# Substitutions in a minibinder against a Verrucomicrobiota GDSL family lipase

Target, a GDSL family lipase from Verrucomicrobiota (possibly a single domain): MIFDGDSITDGWQRGGLEIWAQRYGKLGAFDFGISGDRTEHLLWRLSSGQVDNLKPKLVAIMIGTNNLGNNQSVEDTVAGVKAVVADYRKRLPDAVILLQGVFPRGATPDNPFRAKIKAVNQEIAKLADGDKVIYVDFGDKFLEPDGSLSPKIMPDALHPNAAGYQIWADAIQPIIDKYFPAK

Starting minibinder, 63 residues: DEERELRRIARKFARQIKQFREANPDDPDEVEALVPSIVRFLAKRFGMTEEEARAMMEELEAQ

The predicted pose of the binder on its target:
Amino acid sequence: MIFDGDSITDGWQRGGLEIWAQRYGKLGAFDFGISGDRTEHLLWRLSSGQVDNLKPKLVAIMIGTNNLGNNQSVEDTVAGVKAVVADYRKRLPDAVILLQGVFPRGATPDNPFRAKIKAVNQEIAKLADGDKVIYVDFGDKFLEPDGSLSPKIMPDALHPNAAGYQIWADAIQPIIDKYFPAK
Amino acid sequence: DEERELRRIARKFARQIKQFREANPDDPDEVEALVPSIVRFLAKRFGMTEEEARAMMEELEAQ
């Protein structure tokens, strides 16, 4: 299994490390997330041979928040995510792609990133094909009833802490169980 | 700078390879597939030979 993305995915190796060890380490999972990466950085890593010798069952992808943080448009961010998914499909045709909606960002619902992220997620959800590309969005599980991001799960309103990684792990566990069933 | 960024990314992957070996001691083939791919990426990203990148990864994994 592969996890790929940016600092939020990389953070499995920091704030999420205990949960990673419990749930993913024994599945032969590897985390290619690199802090600060945008879709174009991830595409470049693929072109440089990052996965050339690998045959994962599942590739979990979340990418695009740094495109928006770099003042790239919703349209350009969607195009970048689409290109990442297409390139993974080309290079790893037997792998199932778990495309994850970009997490909510900013402490309050009126933060400009909230609407931009929602717009990106509405478009990238259309990449799901019921076969090799599966889309999931559990971003609402990070929100309080008033739509705020609690510092208790995302202290900087961007990066999950351990409690945030637990929410993530639980949300994707049904898909993990499908592709890595217990005997 | 580029050297600092190289070291940061290389240490990140070296730590994960070490953890992967510890978690999957009877499955050397998966690690043998991961290492060449990471080495190739680092070599291309930072303008070094694959031999140099491999040596750096081995050094960092031993730490």
């Amino acid at each position: 299994m592969i996890f790929d993305g940016d600092s939020i995915t990389d953070g499995w190796q920091r704030g999420g490390l205990e949960i990673w060890a419990q749930r993913y380490g024994k599945l032969g999972a590897f985390d290619f997330g690199i802090s600060g990466d945008r879709t174009e950085h991830l595409l470049w890593r693929l072109s440089s041979g990052q996965v050339d010798n690998l045959k994962p069952k599942l590739v979990a992808i979340m990418i695009g928040t740094n495109n928006l943080g770099n003042n790239q448009s919703v349209e350009d961010t969607v195009a970048g995510v689409k290109a990442v998914v297409a390139d993974y499909r080309k290079r790893l045709p037997d792998a199932v792609i778990l495309l994850q909606g970009v997490f909510p960002r900013g402490a309050t619902p009126d933060n400009p990133f909230r609407a931009k992220i929602k717009a990106v997620n509405q478009e990238i959800a259309k990449l799901a094909d019921g076969d090799k590309v599966i889309y999931v969005d559990f971003g609402d599980k990070f929100l309080e009833p008033d739509g705020s991001l609690s510092p208790k799960i995302m202290p900087d309103a961007l990066h999950p802490n351990a409690a945030g990684y637990q929410i993530w792990a639980d949300a994707i566990q049904p898909i993990i169980d499908k592709y890595f069933p217990a005997k | 700078d580029e050297e600092r960024e190289l070291r940061r990314i290389a240490r990140k992957f070296a730590r994960q390879i070490k953890q992967f070996r510890e978690a999957n001691p009877d499955d050397p083939d998966e690690v043998e597939a991961l290492v060449p791919s990471i080495v190739r990426f680092l070599a291309k990203r930072f303008g070094m030979t694959e031999e140099e990148a491999r040596a750096m990864m081995e050094e960092l994994e031993a730490q």

The site combined a hydrophobic patch, formed by target Phe30, Phe32, Ile34 and Leu54, with polar side chains and exposed backbone. Binder helix 1 ran from target Ile34 and Asp10, past Asp31, toward Gly28. Helix 2 reached from target Phe30 and Leu54 to Asp52, Ser48 and Trp44.

All structures and changes in binding described here were computed, and none was measured in the laboratory. Each variant was made from, and compared with, the reference, meaning the best design up to that point.

## 1. Ala33 to Val

Changing binder Ala33 to Val was expected to hurt, and the starting design remained the reference. In helix 2, alanine only grazed target Asn53 and Leu54, whereas valine packed against both. The added contact did not explain the result, although a β-branched side chain may have suited the helix poorly.

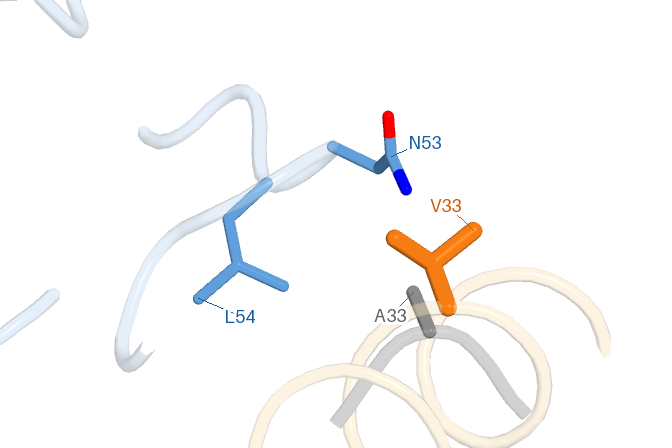
Binder Ala33 to Val, with the old side chain in gray, the new one in orange, and target Asn53 and Leu54 in blue. The close-ups each come from a single predicted structure, whose polar contacts are dashed; only those that persist from model to model count as bonds in the text.

## 2. Lys12 to Glu

Binder Lys12 to Glu was expected to hurt severely and was discarded. From helix 1, lysine formed a salt bridge with target Asp10 and hydrogen bonds to the backbone of Asp31 and Gly33. Glutamate lost these and put a negative charge beside Asp10. Its new salt bridge with target Arg14 and contact with Gln13 apparently could not compensate.

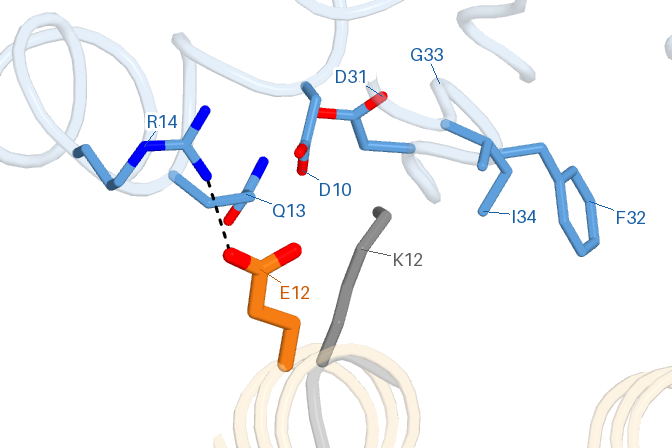
Binder Lys12 to Glu, near target Asp10, Gln13, Arg14, Asp31 and Gly33.

## 3. Gln19 to Arg

The substitution of binder Gln19 to Arg was expected to help, and this variant became the reference. Glutamine, in helix 1, scarcely reached target Gln13 and Leu17. The longer arginine hydrogen-bonded to Gln13 and lay against Leu17, which probably outweighed the loss of the bond from binder Lys12 to the target Asp31 backbone.

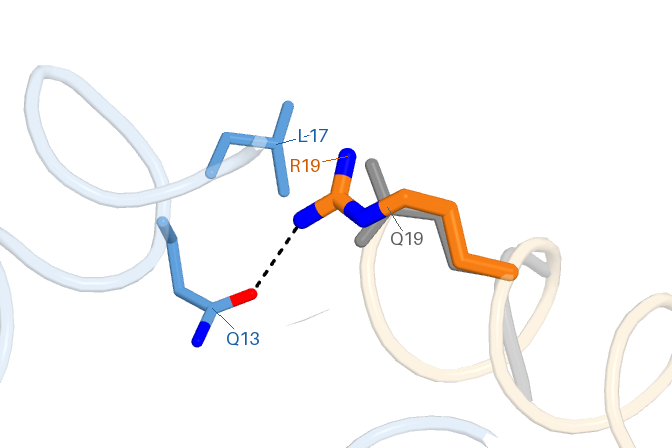
Binder Gln19 to Arg, beside target Gln13 and Leu17.

## 4. Phe41 to Gln

Little change was expected from binder Phe41 to Gln, so the reference was kept. The ring, on helix 2, contacted target Ile34, Trp44 and Arg45. Glutamine retained only Arg45 but added a hydrogen bond to target Gln50, while binder Arg45 came near the like-charged target Arg45. The polar gain may have offset the lost packing.

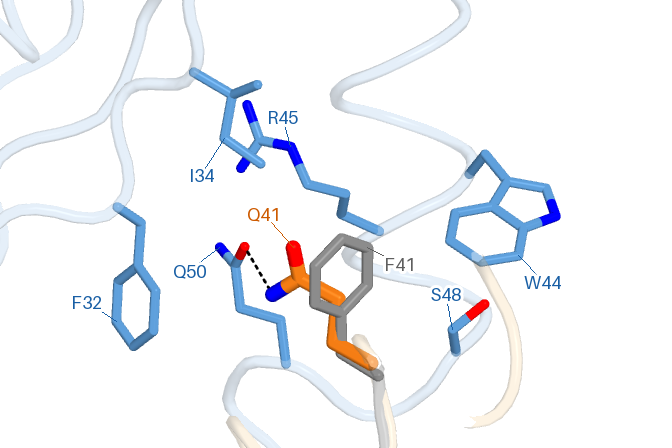
Binder Phe41 to Gln, with target Ile34, Trp44, Arg45 and Gln50.

## 5. Ile9 to Phe and Gln16 to Ile

Together, binder Ile9 to Phe and Gln16 to Ile were expected to hurt greatly, and neither was retained. In helix 1 of the reference, Ile9 rested on target Ile34, while Gln16 contacted target Gln13, Phe30 and Asp31 and bonded to the Asp31 backbone. The variant could not be placed reliably on the target, leaving its contacts unknown. Isoleucine cannot make that side-chain hydrogen bond, but the bulk of Phe9 could also have been responsible.

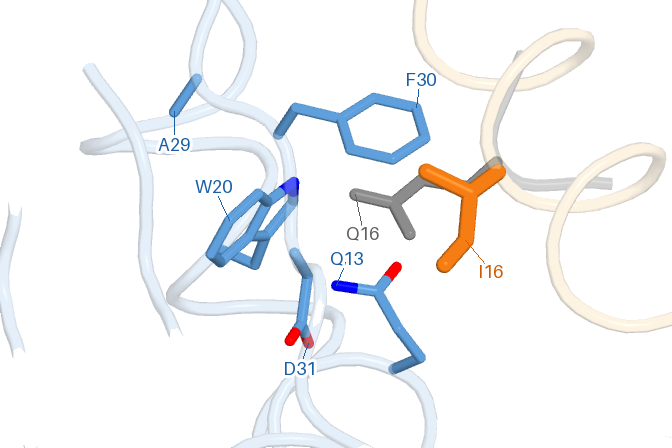
Binder Gln16 to Ile, with target Gln13, Phe30 and Asp31.

## 6. Asn24 to Ser

Shortening binder Asn24 to Ser was expected to hurt, and the reference stood. This loop asparagine hydrogen-bonded to the backbone of target Gly25, whereas serine made no persistent contact. Binder Phe13 also lost target Ile34, and binder Ile17 lost target Phe30, suggesting that the loop bond helped seat helix 1.

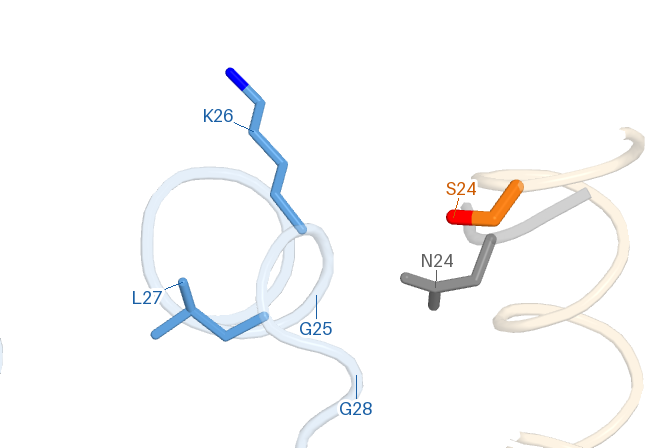
Binder Asn24 to Ser, alongside target Gly25 through Gly28.

## 7. Asn24 to Asp and Lys44 to His

The pairing of binder Asn24 to Asp with Lys44 to His was expected to hurt and was dropped. Aspartate, lacking the amide donor, lost the bond to target Gly25. Histidine, in helix 2, kept the lysine's contacts with target Trp44 and Ser48 and added a hydrogen bond to Ser48. Binder Ile17, Phe20 and Ser37 lost their packing against target Phe30, Ala29 and Gln50, respectively. The resemblance to variant 6 pointed to position 24, although neither substitution was tested alone.

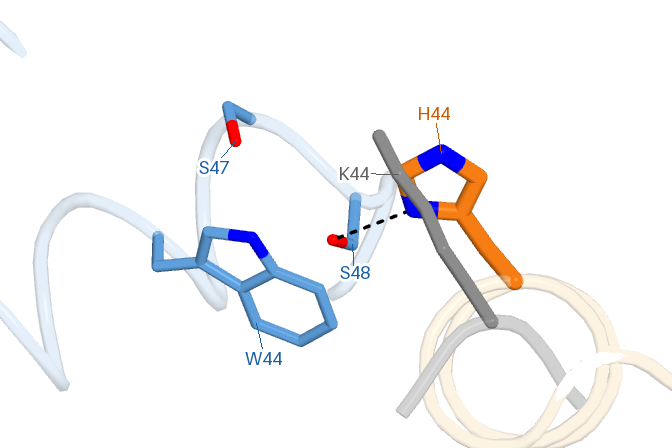
Binder Lys44 to His, near target Trp44, Ser47 and Ser48.

## 8. Ala33 to Met and Ile38 to Val

Binder Ala33 to Met with Ile38 to Val was expected neither to help nor to hurt, and was not adopted. These helix 2 positions kept their respective target partners, Asn53 and Phe30, which may explain the tolerance. Binder Arg40 gained a bond to the target Gly49 backbone, while binder Ser37 lost contact with target Gln50.

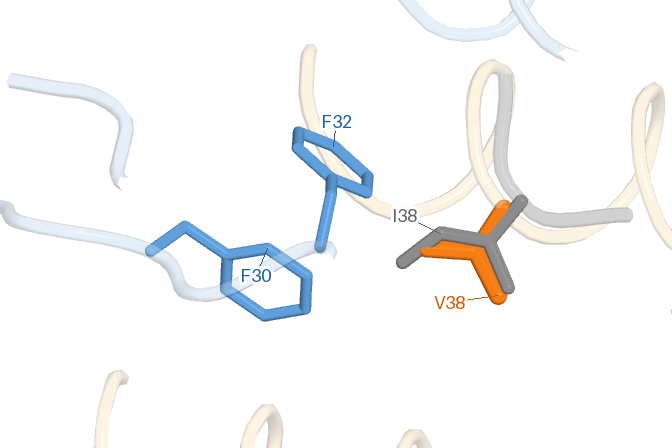
Binder Ile38 to Val, beside target Phe30 and Phe32.

## 9. Leu34 to His

Converting binder Leu34 to His was expected to hurt, so leucine stayed. Both side chains reached target Phe30 and Leu54 from helix 2, but the polar imidazole probably matched that hydrophobic surface less well. Binder Phe13 also lost target Ile34, although binder Lys12 regained its bond to the target Asp31 backbone.

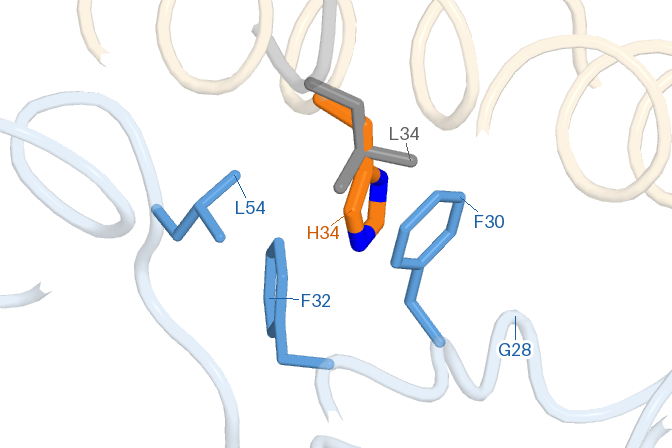
Binder Leu34 to His, with target Phe30, Phe32 and Leu54.

## 10. Ile9 to Tyr and Phe20 to Ser

A variant carrying binder Ile9 to Tyr and Phe20 to Ser was expected to hurt and was set aside. Tyrosine preserved the contact with target Ile34, but binder Phe13 and Phe41 lost theirs with that residue. Farther along helix 1, Phe20 had covered target Gly28 and Ala29, whereas serine only brushed Gly28. Either crowding near Ile34 or removal of the Phe20 ring could have contributed.

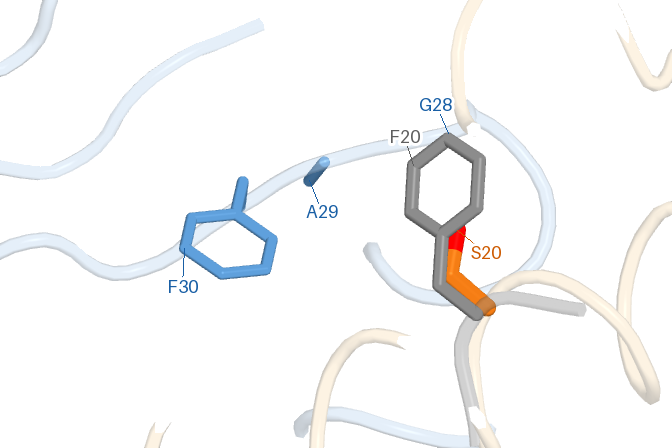
Binder Phe20 to Ser, near target Gly28, Ala29 and Phe30.

## 11. Phe13 to Asp and Arg19 to Met

No clear effect was expected from binder Phe13 to Asp plus Arg19 to Met, and the reference was unchanged. Phe13, in helix 1, had contacted target Phe30, Phe32 and Ile34, of which aspartate kept only Phe30. Methionine retained target Leu17 without the bond to Gln13. Binder Ile17 and Phe20 lost target Phe30 and Ala29, respectively.

In exchange, binder Lys12 gained contact with target Gln13 and a backbone bond to Asp31, and binder Arg40 bonded to the target Gly49 backbone. These gains may have compensated, but the contacts did not fully explain why a charge was tolerated beside the hydrophobic patch.

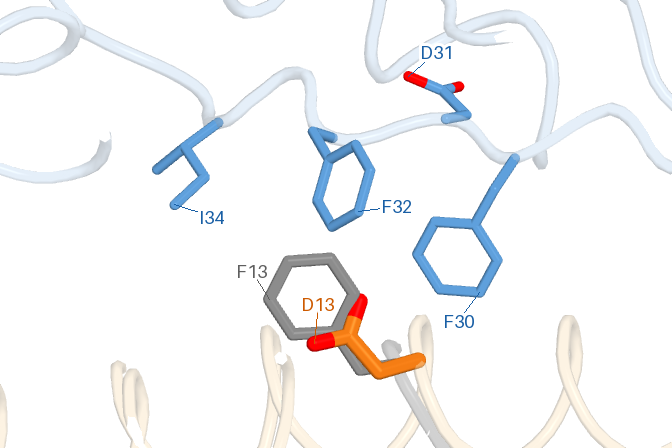
Binder Phe13 to Asp, with target Phe30, Asp31, Phe32 and Ile34.

## 12. Ser37 to Asn and Phe41 to Met

In combination, binder Ser37 to Asn and Phe41 to Met were expected to help, and both joined Arg19 in the new reference. Serine had simply rested against target Gln50. Asparagine packed against Gly49 and Gln50 and hydrogen-bonded to the backbone of Gly49, Gln50 and Asp52. An amide can both donate and accept hydrogen bonds, which probably suited this exposed target loop.

Methionine kept target Trp44 and Arg45 but gave up Ile34. Binder Arg40 gained bonds to the backbone of target Ser48 and Gly49, binder Leu34 reached target Phe32, and binder Lys44 lost target Ser48. This variant alone could not separate the two substitutions.

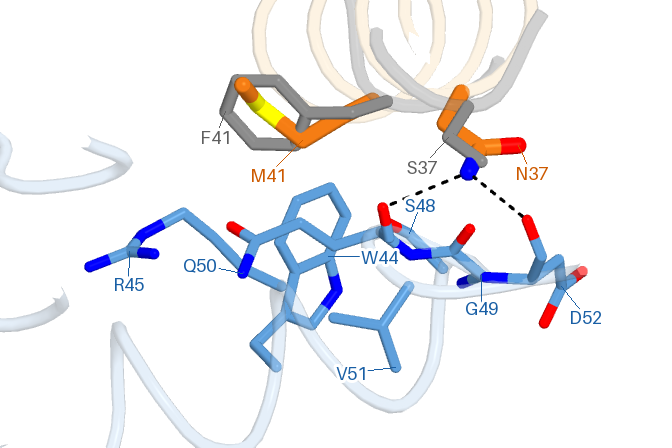
Binder Ser37 to Asn and Phe41 to Met, with target Trp44, Arg45 and Ser48 through Asp52.

## 13. Asp1 to Ser

Binder Asp1 to Ser was expected to be neutral and was not carried forward. Neither residue made lasting contact with the target from this N-terminal position.

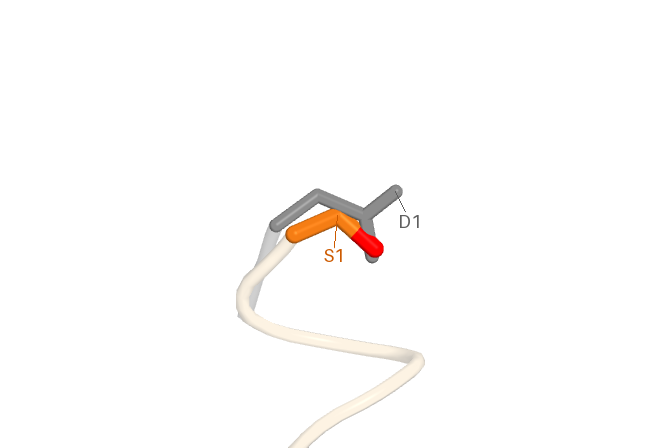
Binder Asp1 to Ser, with no target residue near enough to be drawn.

## 14. Asp27 to Gln and Ile38 to Val

With binder Asp27 to Gln and Ile38 to Val, predicted binding was about the same, and the reference was retained. Loop position 27 went from no stable contact to a marginal one with target Gly28. Valine kept target Phe30 but lost Phe32, and binder Asn37 no longer packed against target Gly49. Those contacts appeared dispensable in this combination.

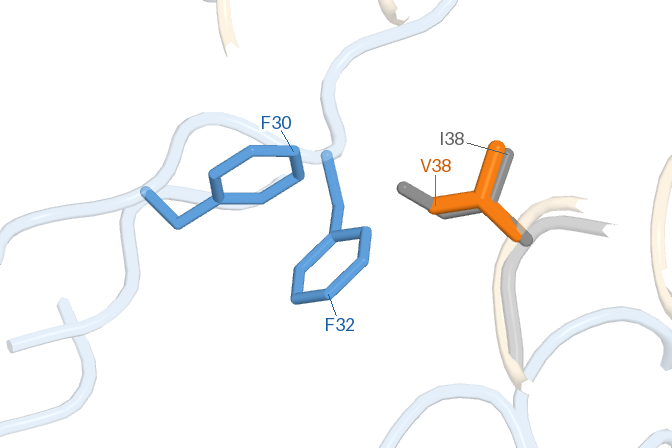
Binder Ile38 to Val, next to target Phe30 and Phe32.

## 15. Asn37 to Ala

Trimming binder Asn37 to Ala was expected to hurt, so asparagine was kept. Alanine still touched target Gln50 but lost the amide's hydrogen bonds to the loop backbone. Binder Arg40 lost its bonds to target Ser48 and Gly49, and binder Leu34 lost target Phe32, while binder Lys44 returned to target Ser48. Because Met41 remained, this reversal suggested that Asn37 organized the network seen in variant 12.

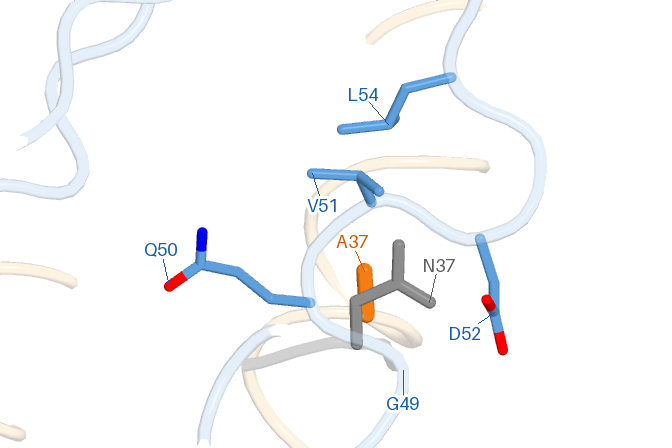
Binder Asn37 to Ala, beside target Gly49, Gln50, Val51 and Asp52.

## 16. Glu30 to Lys

The charge reversal of binder Glu30 to Lys was expected to make little difference and was not adopted. From helix 2, glutamate skimmed target Gly28 and Leu54, and lysine skimmed Leu27 and Gly28. The position was probably too peripheral for its charge to matter.

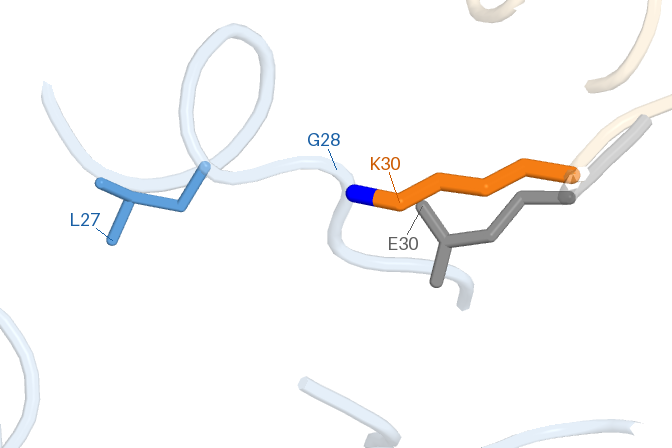
Binder Glu30 to Lys, near target Leu27 and Gly28.

## Final design and target preferences

The best design was variant 12, which carried Gln19 to Arg, Ser37 to Asn and Phe41 to Met. It was predicted to be far better than the starting design, and its interface was modelled with confidence.

Final sequence: DEERELRRIARKFARQIKRFREANPDDPDEVEALVPNIVRMLAKRFGMTEEEARAMMEELEAQ

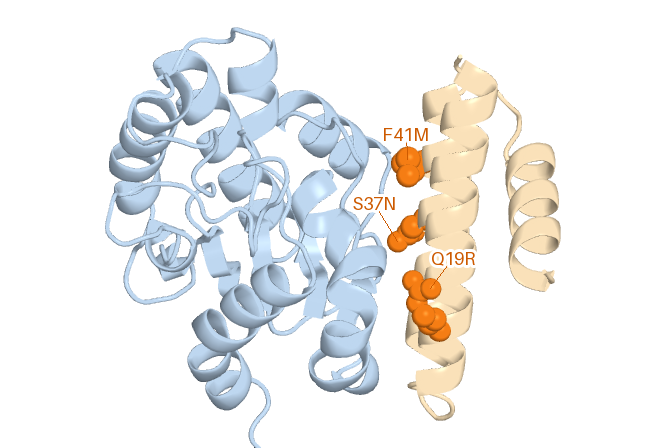
The whole final complex, with the target in pale blue, the binder in pale orange and the side chains that differ from the start as orange spheres.

The predictions favored a hydrophobic center flanked by side chains that bonded to exposed target backbone. The best-supported binder choices were a positive charge at position 12 facing target Asp10, asparagine at 24 for the target Gly25 backbone, and asparagine at 37 for the target loop from Gly49 to Asp52, accompanied by binder Arg40. A long hydrogen-bond donor at 19 suited target Gln13 and Leu17, and a nonpolar residue at 34 suited target Phe30 and Leu54. Keeping binder Gln16 and Phe20 was also favored, though only on evidence from paired substitutions.

Binder positions 1, 30 and 41 tolerated change, as did 13, 27 and 38 in the pairs tested. The predictions disfavored a negative charge at 12, valine at 33, a polar ring at 34, and removal of the amide at 24 or 37.